# Reshaping an antibody interface against a Nocardia NTF2 family protein

A loop tyrosine, surrounded by arginines, a lysine and an aspartate, marks the binding site on this nuclear transport factor 2 family protein from Nocardia. The binder is an antibody Fv, with its heavy chain (HC) and light chain (LC) each numbered sequentially. All structures and binding effects here are computed predictions, not laboratory measurements.

Target sequence: MDQTVTAILGAIEADDWTTFAKLVHPYVHWSESGHITRGRTRVMAMLAGRPHNGDSTPPARAYELRDGQVYRWTS

Starting design: VH: EVQLVQSGAEVKKPGASVKVSCKASGYDFTAYSIHWVRQAPGQGLEWIGGIFPLNGSTIYRRKFQGRVTMTADTSTSTVYMELSSLRSEDTAVYYCARRGLSPFDYWGQGTLVTVSS VL: DVQVTQSPSSLSASVGDRVTITCRSSQSLYYEDDFNLLSWYLHKPGKAPQLLIYEASTRASGVPDRFSGSGSGTDFTLTISSLQPEDFATYYCMQDTDDPYTFGQGTKVEIK

Backbone model:
């Protein structure tokens, strides 16, 4: 698995939003099964609101970088 | 408390290179990209490119690709911009600026680079 | 590249005047959920630029409330409600919807 994807998934699992914010662009397009959440703040709120006892966040099938951070995440 | 402090003015001849430093303090250096913007005499602001210090990822404006290199040293919280093959039109004040959630919220003091024969 | 164009290029005003500067983009700067990715900067000779407004209308920390931004899509306005002596400067808009970041050509506000 790609190191960037692994790092982001690990940050989510650990509730490490400081690390997540270093890896993900402020204007990110976060797509899961066709549902797009725009903006890093909204994405973190969405992800932090998930129970950890359910399915894990799916790994991205594709991502794009902007300014060295994930700008588009598609899973 | 956020500060970006740049190296001093440079005088160069056409064809030379210049390397300008930007030392950051007062925040997590790896959490924000650093960008370079210049202003030539009598001109407006022009974005050159940026670097994300966490992973060293760079983006350069097309007109500078091949002549600009940006690097970051996380141990000293310092970004460097090197511009090669200098021309007289590269005479400008060069600024570094931080980008996080808001764009370019803190700027360095500027570094005058003069290119003259 | 997304281009932004300011109007006017310069203006003369007195302390206390209301000043309006416009910025027009070649493409919509609208970001999902009512964000418009346009920022405004103040620049004085010999000093670093200073962020005034981001996301079209949000004042940066420490910026006086006489500065306000408005607009949506392609047309944006910076307003200074009552010009102060420290406000004589050149003002720039910038878009950050896509690379490269592009600035307007600037508006110089001069004392009358």
């Amino acid at each position: 698995m790609d190191q960037t994807v692994t790092a982001i998934l690990g940050a989510i699992e650990a509730d490490d939003w400081t690390t997540f914010a270093k890896l993900v662009h402020p204007y990110v397009h976060w797509s899961e099964s066709g549902h797009i959440t725009r903006g890093r703040t909204r994405v973190m709120a969405m992800l932090a609101g998930r129970p950890h006892n359910g399915d894990s966040t799916p790994p991205a099938r594709a991502y794009e970088l902007r300014d060295g951070q994930v700008y588009r995440w598609t899973s | 408390e956020v500060q970006l402090v740049q190296s001093g003015a440079e005088v160069k001849k056409p064809g030379a290179s210049v390397k300008v430093s930007c030392k950051a303090s007062g925040y997590d250096f790896t959490a924000y990209s650093i960008h370079w913007v210049r202003q030539a005499p009598g001109q407006g602001l022009e974005w050159i490119g940026g670097i994300f210090p966490l992973n060293g990822s760079t983006i350069y404006r097309r007109k500078f690709q091949g002549r600009v290199t940006m690097t970051a040293d996380t141990s000293t919280s310092t970004v460097y911009m090197e511009l090669s093959s200098l021309r007289s039109e590269d005479t400008a004040v060069y600024y570094c600026a931080r980008r996080g959630l808001s764009p370019f919220d803190y700027w360095g003091q500027g570094t005058l680079v003069t290119v003259s024969s | 590249d997304v281009q932004v164009t300011q109007s006017p290029s310069s203006l003369s005003a007195s302390v206390g005047d209301r000043v309006t500067i416009t910025c027009r983009s070649s493409q919509s700067l609208y970001y999902e959920d009512d964000f418009n990715l346009l920022s405004w900067y103040l620049h004085k000779p010999g000093k670093a630029p200073q962020l005034l407004i981001y996301e079209a209308s949000t004042r940066a920390s420490g910026v006086p409330d006489r500065f306000s931004g408005s607009g949506s899509g392609t047309d944006f306005t910076l307003t200074i409600s009552s010009l102060q002596p420290e406000d004589f400067a050149t003002y720039y808009c910038m878009q950050d919807t896509d690379d490269p970041y592009t600035f307007g050509q600037g508006t110089k506000v001069e004392i009358k």

At the outset, HC R99 and LC Y31, L37 and D96 gather around that tyrosine, target Y27. The first two HC loops meet target K22 and G68, while the first LC loop reaches target R38 and R42. Each step makes one or two swaps in the reference, the best design so far, and is judged against it.

## 1. HC R99Y and LC D99E

With HC R99Y and LC D99E, the antibody is predicted to bind more weakly. In CDR-H3, R99 hydrogen-bonds to target Y27 and rests against it, while D99 in CDR-L3 lies near the like-charged target D67. Tyrosine may disturb the first arrangement, and glutamate keeps the negative charge. The variant has no reliable pose, and neither swap can be blamed alone.

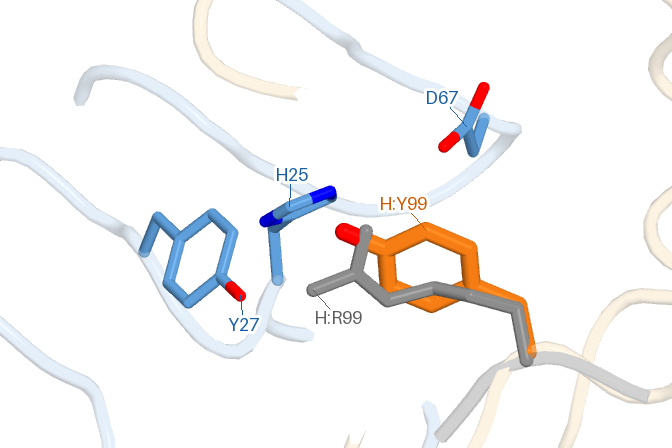
HC R99Y overlaid on the reference pose, with the old side chain gray, the new one orange and target H25, Y27 and D67 blue. Each close-up shows one of several predicted models, with close polar atoms joined by dashes; the text follows the consensus of the predictions, so the two can differ.

## 2. HC G100V and LC D33Y

Pairing HC G100V with LC D33Y gives worse predicted binding. The CDR-H3 glycine only grazes target P26, whereas the CDR-L1 aspartate forms a salt bridge with target R42. Both replacements bring uncharged bulk to a basic surface, though where they settle is uncertain.

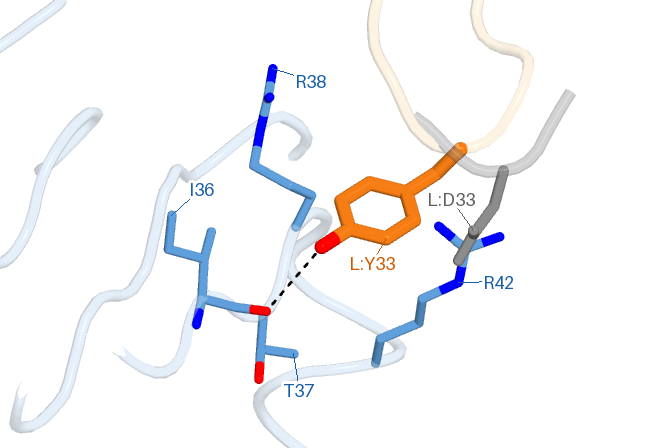
LC D33Y beside target I36, T37, R38 and R42.

## 3. LC Y101E

LC Y101E is predicted to bind more weakly. This CDR-L3 tyrosine hydrogen-bonds to target D67. The new geometry is unresolved, but replacing a hydrogen-bond donor with a carboxylate next to an aspartate plausibly causes repulsion.

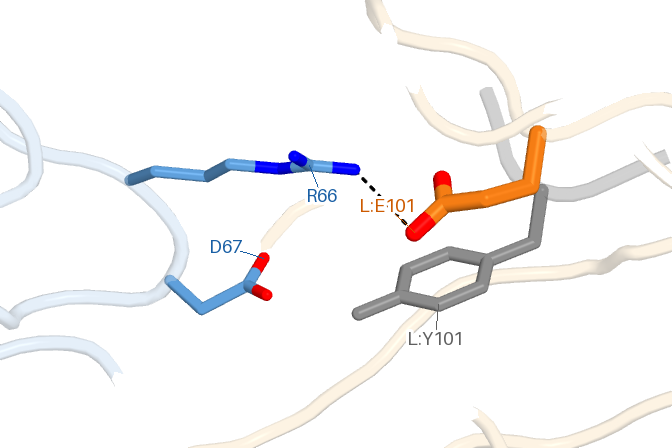
LC Y101E with target R66 and D67.

## 4. HC D28Y and HC P103M

Together, HC D28Y and HC P103M worsen predicted binding. In the reference, D28 of CDR-H1 pairs with K22 on a target helix, and P103 of CDR-H3 brushes target Y27. Losing the charge or the proline's rigidity could matter, but the swaps are not separated and their contacts are uncertain.

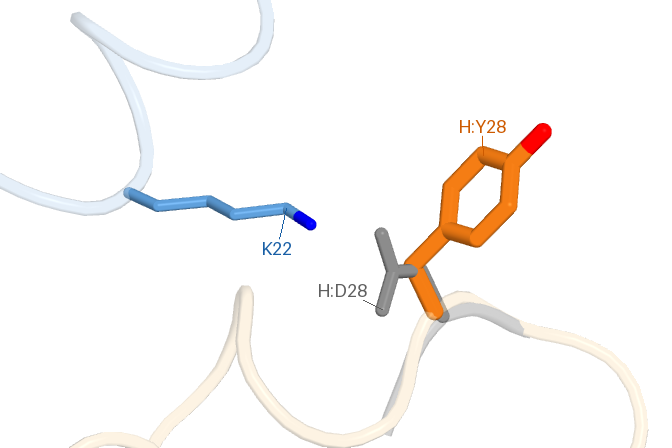
HC D28Y laid onto the reference pose near target K22.

## 5. HC F52V and LC Y31R

The variant carrying HC F52V and LC Y31R is predicted to bind worse. F52 in CDR-H2 lies against target K22, G68 and Q69, and Y31 in CDR-L1 hydrogen-bonds to the backbone of target Y27. No dependable pose emerges. Removing an aromatic ring from each chain may loosen either side of the interface.

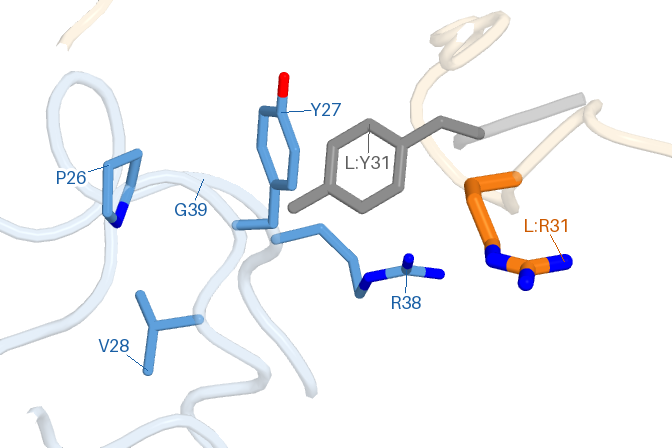
LC Y31R superimposed on the reference pose, with target P26, Y27, V28, R38 and G39.

## 6. HC F52S

On its own, HC F52S weakens predicted binding. Serine is probably too small to cover the surface that phenylalanine spans between target K22 and Q69. Although its placement is unclear, this single swap suggests that the ring matters, as it may in step 5.

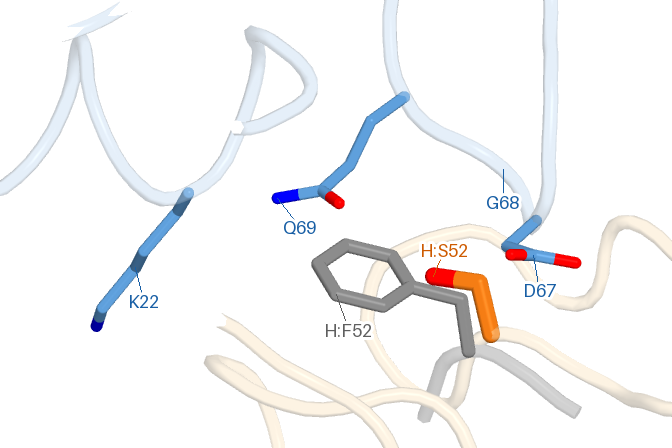
HC F52S among target K22, D67, G68 and Q69.

## 7. HC G100F

HC G100F is predicted to bind worse. Glycine makes only glancing contact with target P26, and the phenylalanine cannot be placed with confidence. A large hydrophobic group seems unsuited to this spot, which would also fit the valine in step 2.

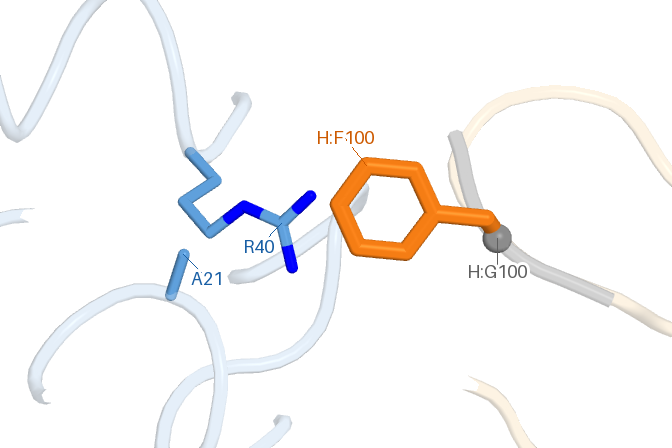
HC G100F near target A21 and R40.

## 8. LC D33L

After LC D33L, the design is expected to bind more weakly. Leucine cannot keep the salt bridge to target R42, and no clear pose shows what it does instead. The cost could come from losing the charge or from putting a greasy side chain in polar surroundings.

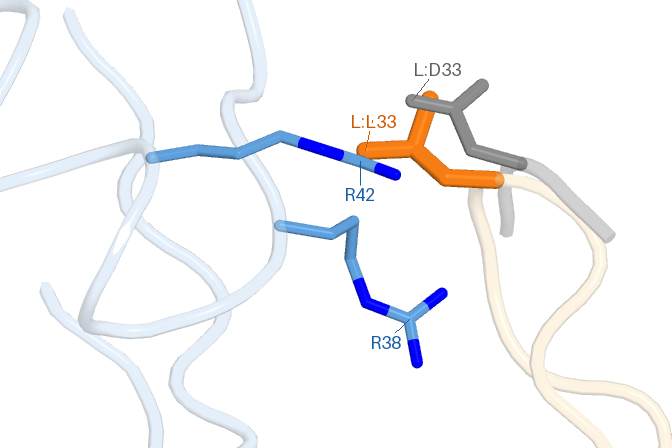
LC D33L overlaid on the reference pose beside target R38 and R42.

## 9. LC E32L

The neighboring swap, LC E32L, lowers predicted affinity. Glutamate lies against R38 on a target strand. Leucine's position is uncertain, but it offers nothing to complement the arginine's charge, so packing alone may be insufficient here.

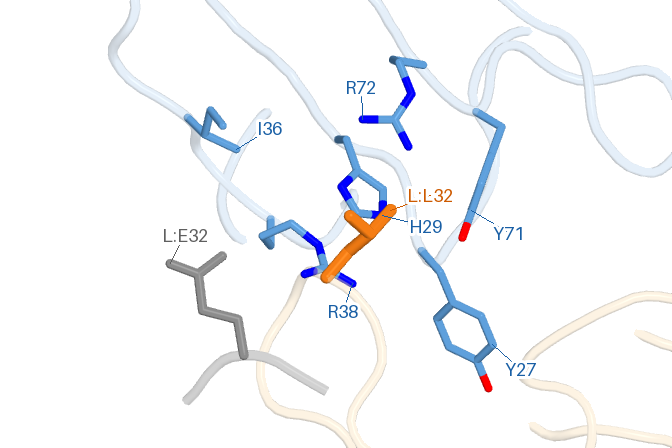
LC E32L on the reference pose, with target Y27, H29, I36, R38, Y71 and R72.

## 10. HC A31D

HC A31D is predicted to bind more weakly. The CDR-H1 alanine nestles against target K22, while the aspartate variant has no trustworthy pose. An acid might seem a natural partner, but HC D28 and T30 already give that lysine polar contacts. This position may need a small, nonpolar side chain.

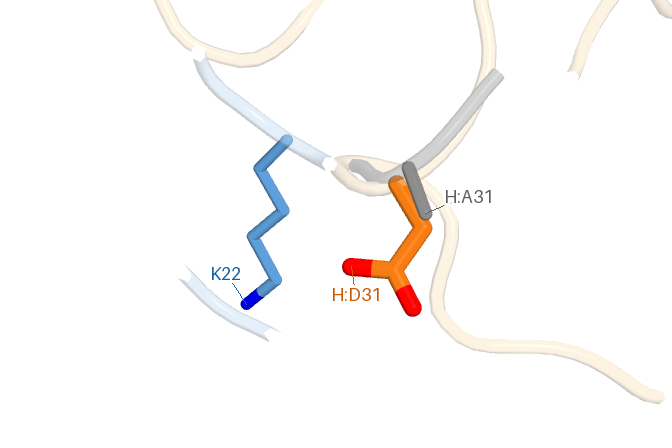
HC A31D next to target K22.

## 11. HC S33D

With HC S33D, predicted binding is worse. This CDR-H1 serine just reaches target D67. The new contacts are unresolved, though repulsion between two aspartates is a reasonable explanation.

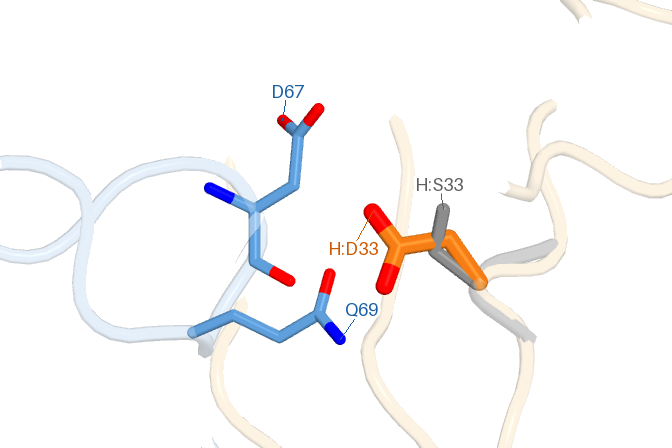
HC S33D laid onto the reference pose near target D67 and Q69.

## 12. HC L54D and LC D33Y

Combining HC L54D with LC D33Y yields a design predicted to bind more weakly. The swaps remove a CDR-H2 leucine that leans on target K22 and the aspartate that pairs with target R42. Neither is isolated, and the complex is too uncertain to interpret. The starting design is still the reference.

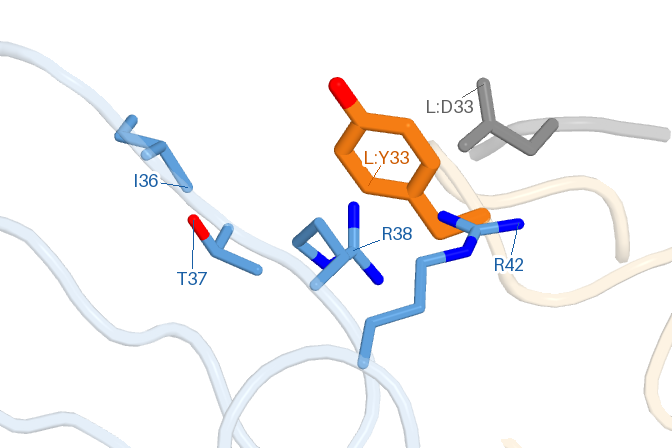
LC D33Y superimposed on the reference pose, with target I36, T37, R38 and R42.

## 13. LC F35I

LC F35I is predicted to bind far more tightly and becomes the reference. Neither side chain at this CDR-L1 position keeps steady contact with the target, so direct contacts do not explain the gain.

Elsewhere, LC Y31 gains a hydrogen bond to the backbone of target V28 and settles against target G39, while HC H35 comes to rest on target D67. The smaller, branched isoleucine may let its loop seat differently, improving the fit of other residues.

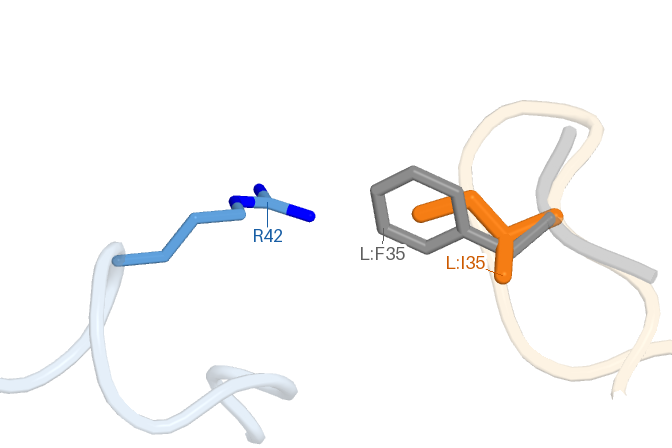
LC F35I shown with target R42.

## 14. HC G100D

Adding HC G100D gives much better predicted binding, and the swap is carried forward with LC F35I. Where glycine only skims target P26, aspartate forms a salt bridge with R40 on a target helix. HC L101 picks up packing against target P26, as seen in the starting design, and HC R99 loses its packing on target Y27.

Compare steps 2 and 7. This position can hold a side chain, and the likely distinction is that aspartate complements the nearby arginine, which valine and phenylalanine do not.

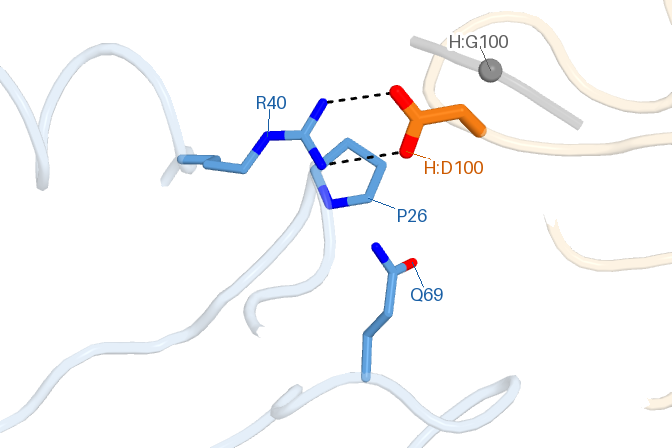
HC G100D with target P26, R40 and Q69.

## 15. HC S57N and LC Y101R

With HC S57N and LC Y101R, the antibody is predicted to bind more tightly, so both join the reference. In CDR-H2, serine scarcely meets target L65 and G68, whereas asparagine lies against G68 and hydrogen-bonds to its backbone. LC R101 replaces tyrosine's hydrogen bond and packing at target D67 with a salt bridge, though it sits near the positive target R66.

Target D67 also gains a salt bridge from HC R99 and packing from HC F52, while losing contact with HC H35. Target R66 is relieved of the nearby like charge of HC R99 but loses a salt bridge with LC D96. Alongside step 3, this suggests that positive charge suits the area around target D67, although neither swap can take the credit alone.

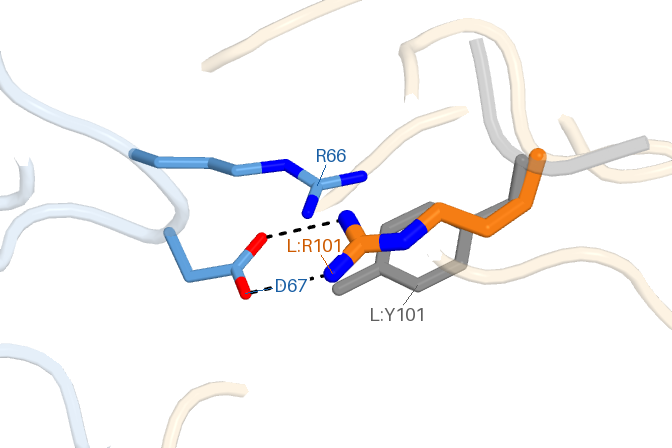
LC Y101R beside target R66 and D67.

## 16. LC D33Q

LC D33Q is predicted to bind about as well as the reference and is not kept. The salt bridge with target R42 gives way to a marginal contact, so it appears dispensable in this background. Leucine in step 8 may therefore suffer more from its hydrophobicity than from its lack of charge, though the reference has changed since then.

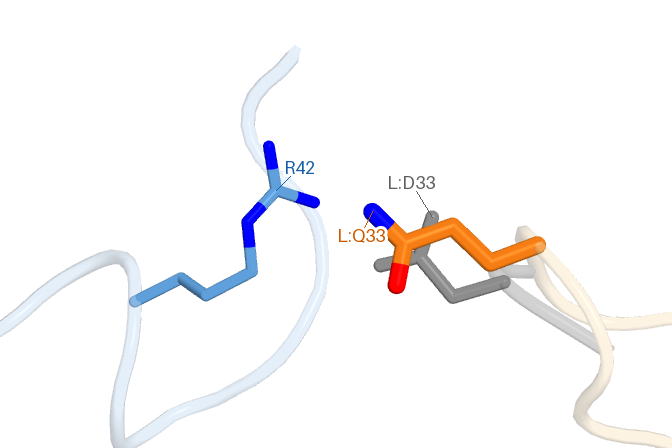
LC D33Q near target R42.

## What this target wants from a binder

The best design comes from step 15 and carries HC S57N, HC G100D, LC F35I and LC Y101R. It has a confidently modelled interface and is predicted to bind far more tightly than the start.

Final design: VH: EVQLVQSGAEVKKPGASVKVSCKASGYDFTAYSIHWVRQAPGQGLEWIGGIFPLNGNTIYRRKFQGRVTMTADTSTSTVYMELSSLRSEDTAVYYCARRDLSPFDYWGQGTLVTVSS VL: DVQVTQSPSSLSASVGDRVTITCRSSQSLYYEDDINLLSWYLHKPGKAPQLLIYEASTRASGVPDRFSGSGSGTDFTLTISSLQPEDFATYYCMQDTDDPRTFGQGTKVEIK

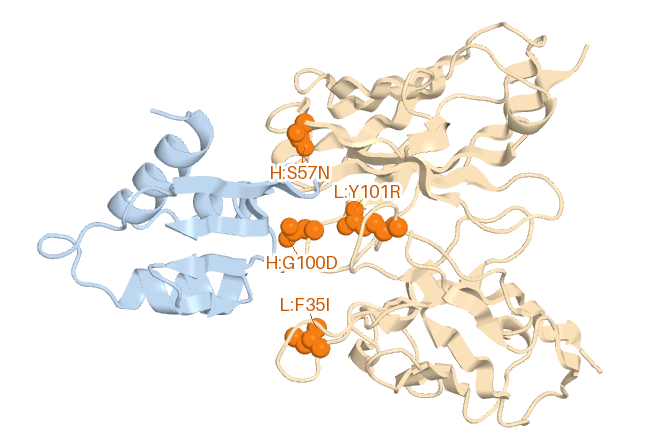
The final complex, with the target pale blue, the binder pale orange and side chains that differ from the start as orange spheres.

The predictions favor charges matched to their local partners. Acidic HC D28 and D100 meet target K22 and R40, respectively. LC E32 pairs with target R38 and R42, and LC D99 with target R66. Basic HC R99 and LC R101 converge on target D67. At LC 33, either aspartate or glutamine serves.

They also favor close packing and backbone hydrogen bonds. HC L101 and LC Y31, L37 and E55 surround target Y27, with LC Y31 bonding to the target backbone at Y27, V28 and G39. Aromatic HC F52 covers target D67 to Q69, while HC N55 and N57 bond to the backbone of target G68. Away from direct contact, isoleucine is preferred to phenylalanine at LC 35.

The predictions argue against acids at HC 33 or LC 101 near target D67, aspartate in place of the small HC A31, and shrinking HC F52. Hydrophobic replacements at HC 100, LC 32 and LC 33 are also disfavored, probably because these positions face the target's arginines.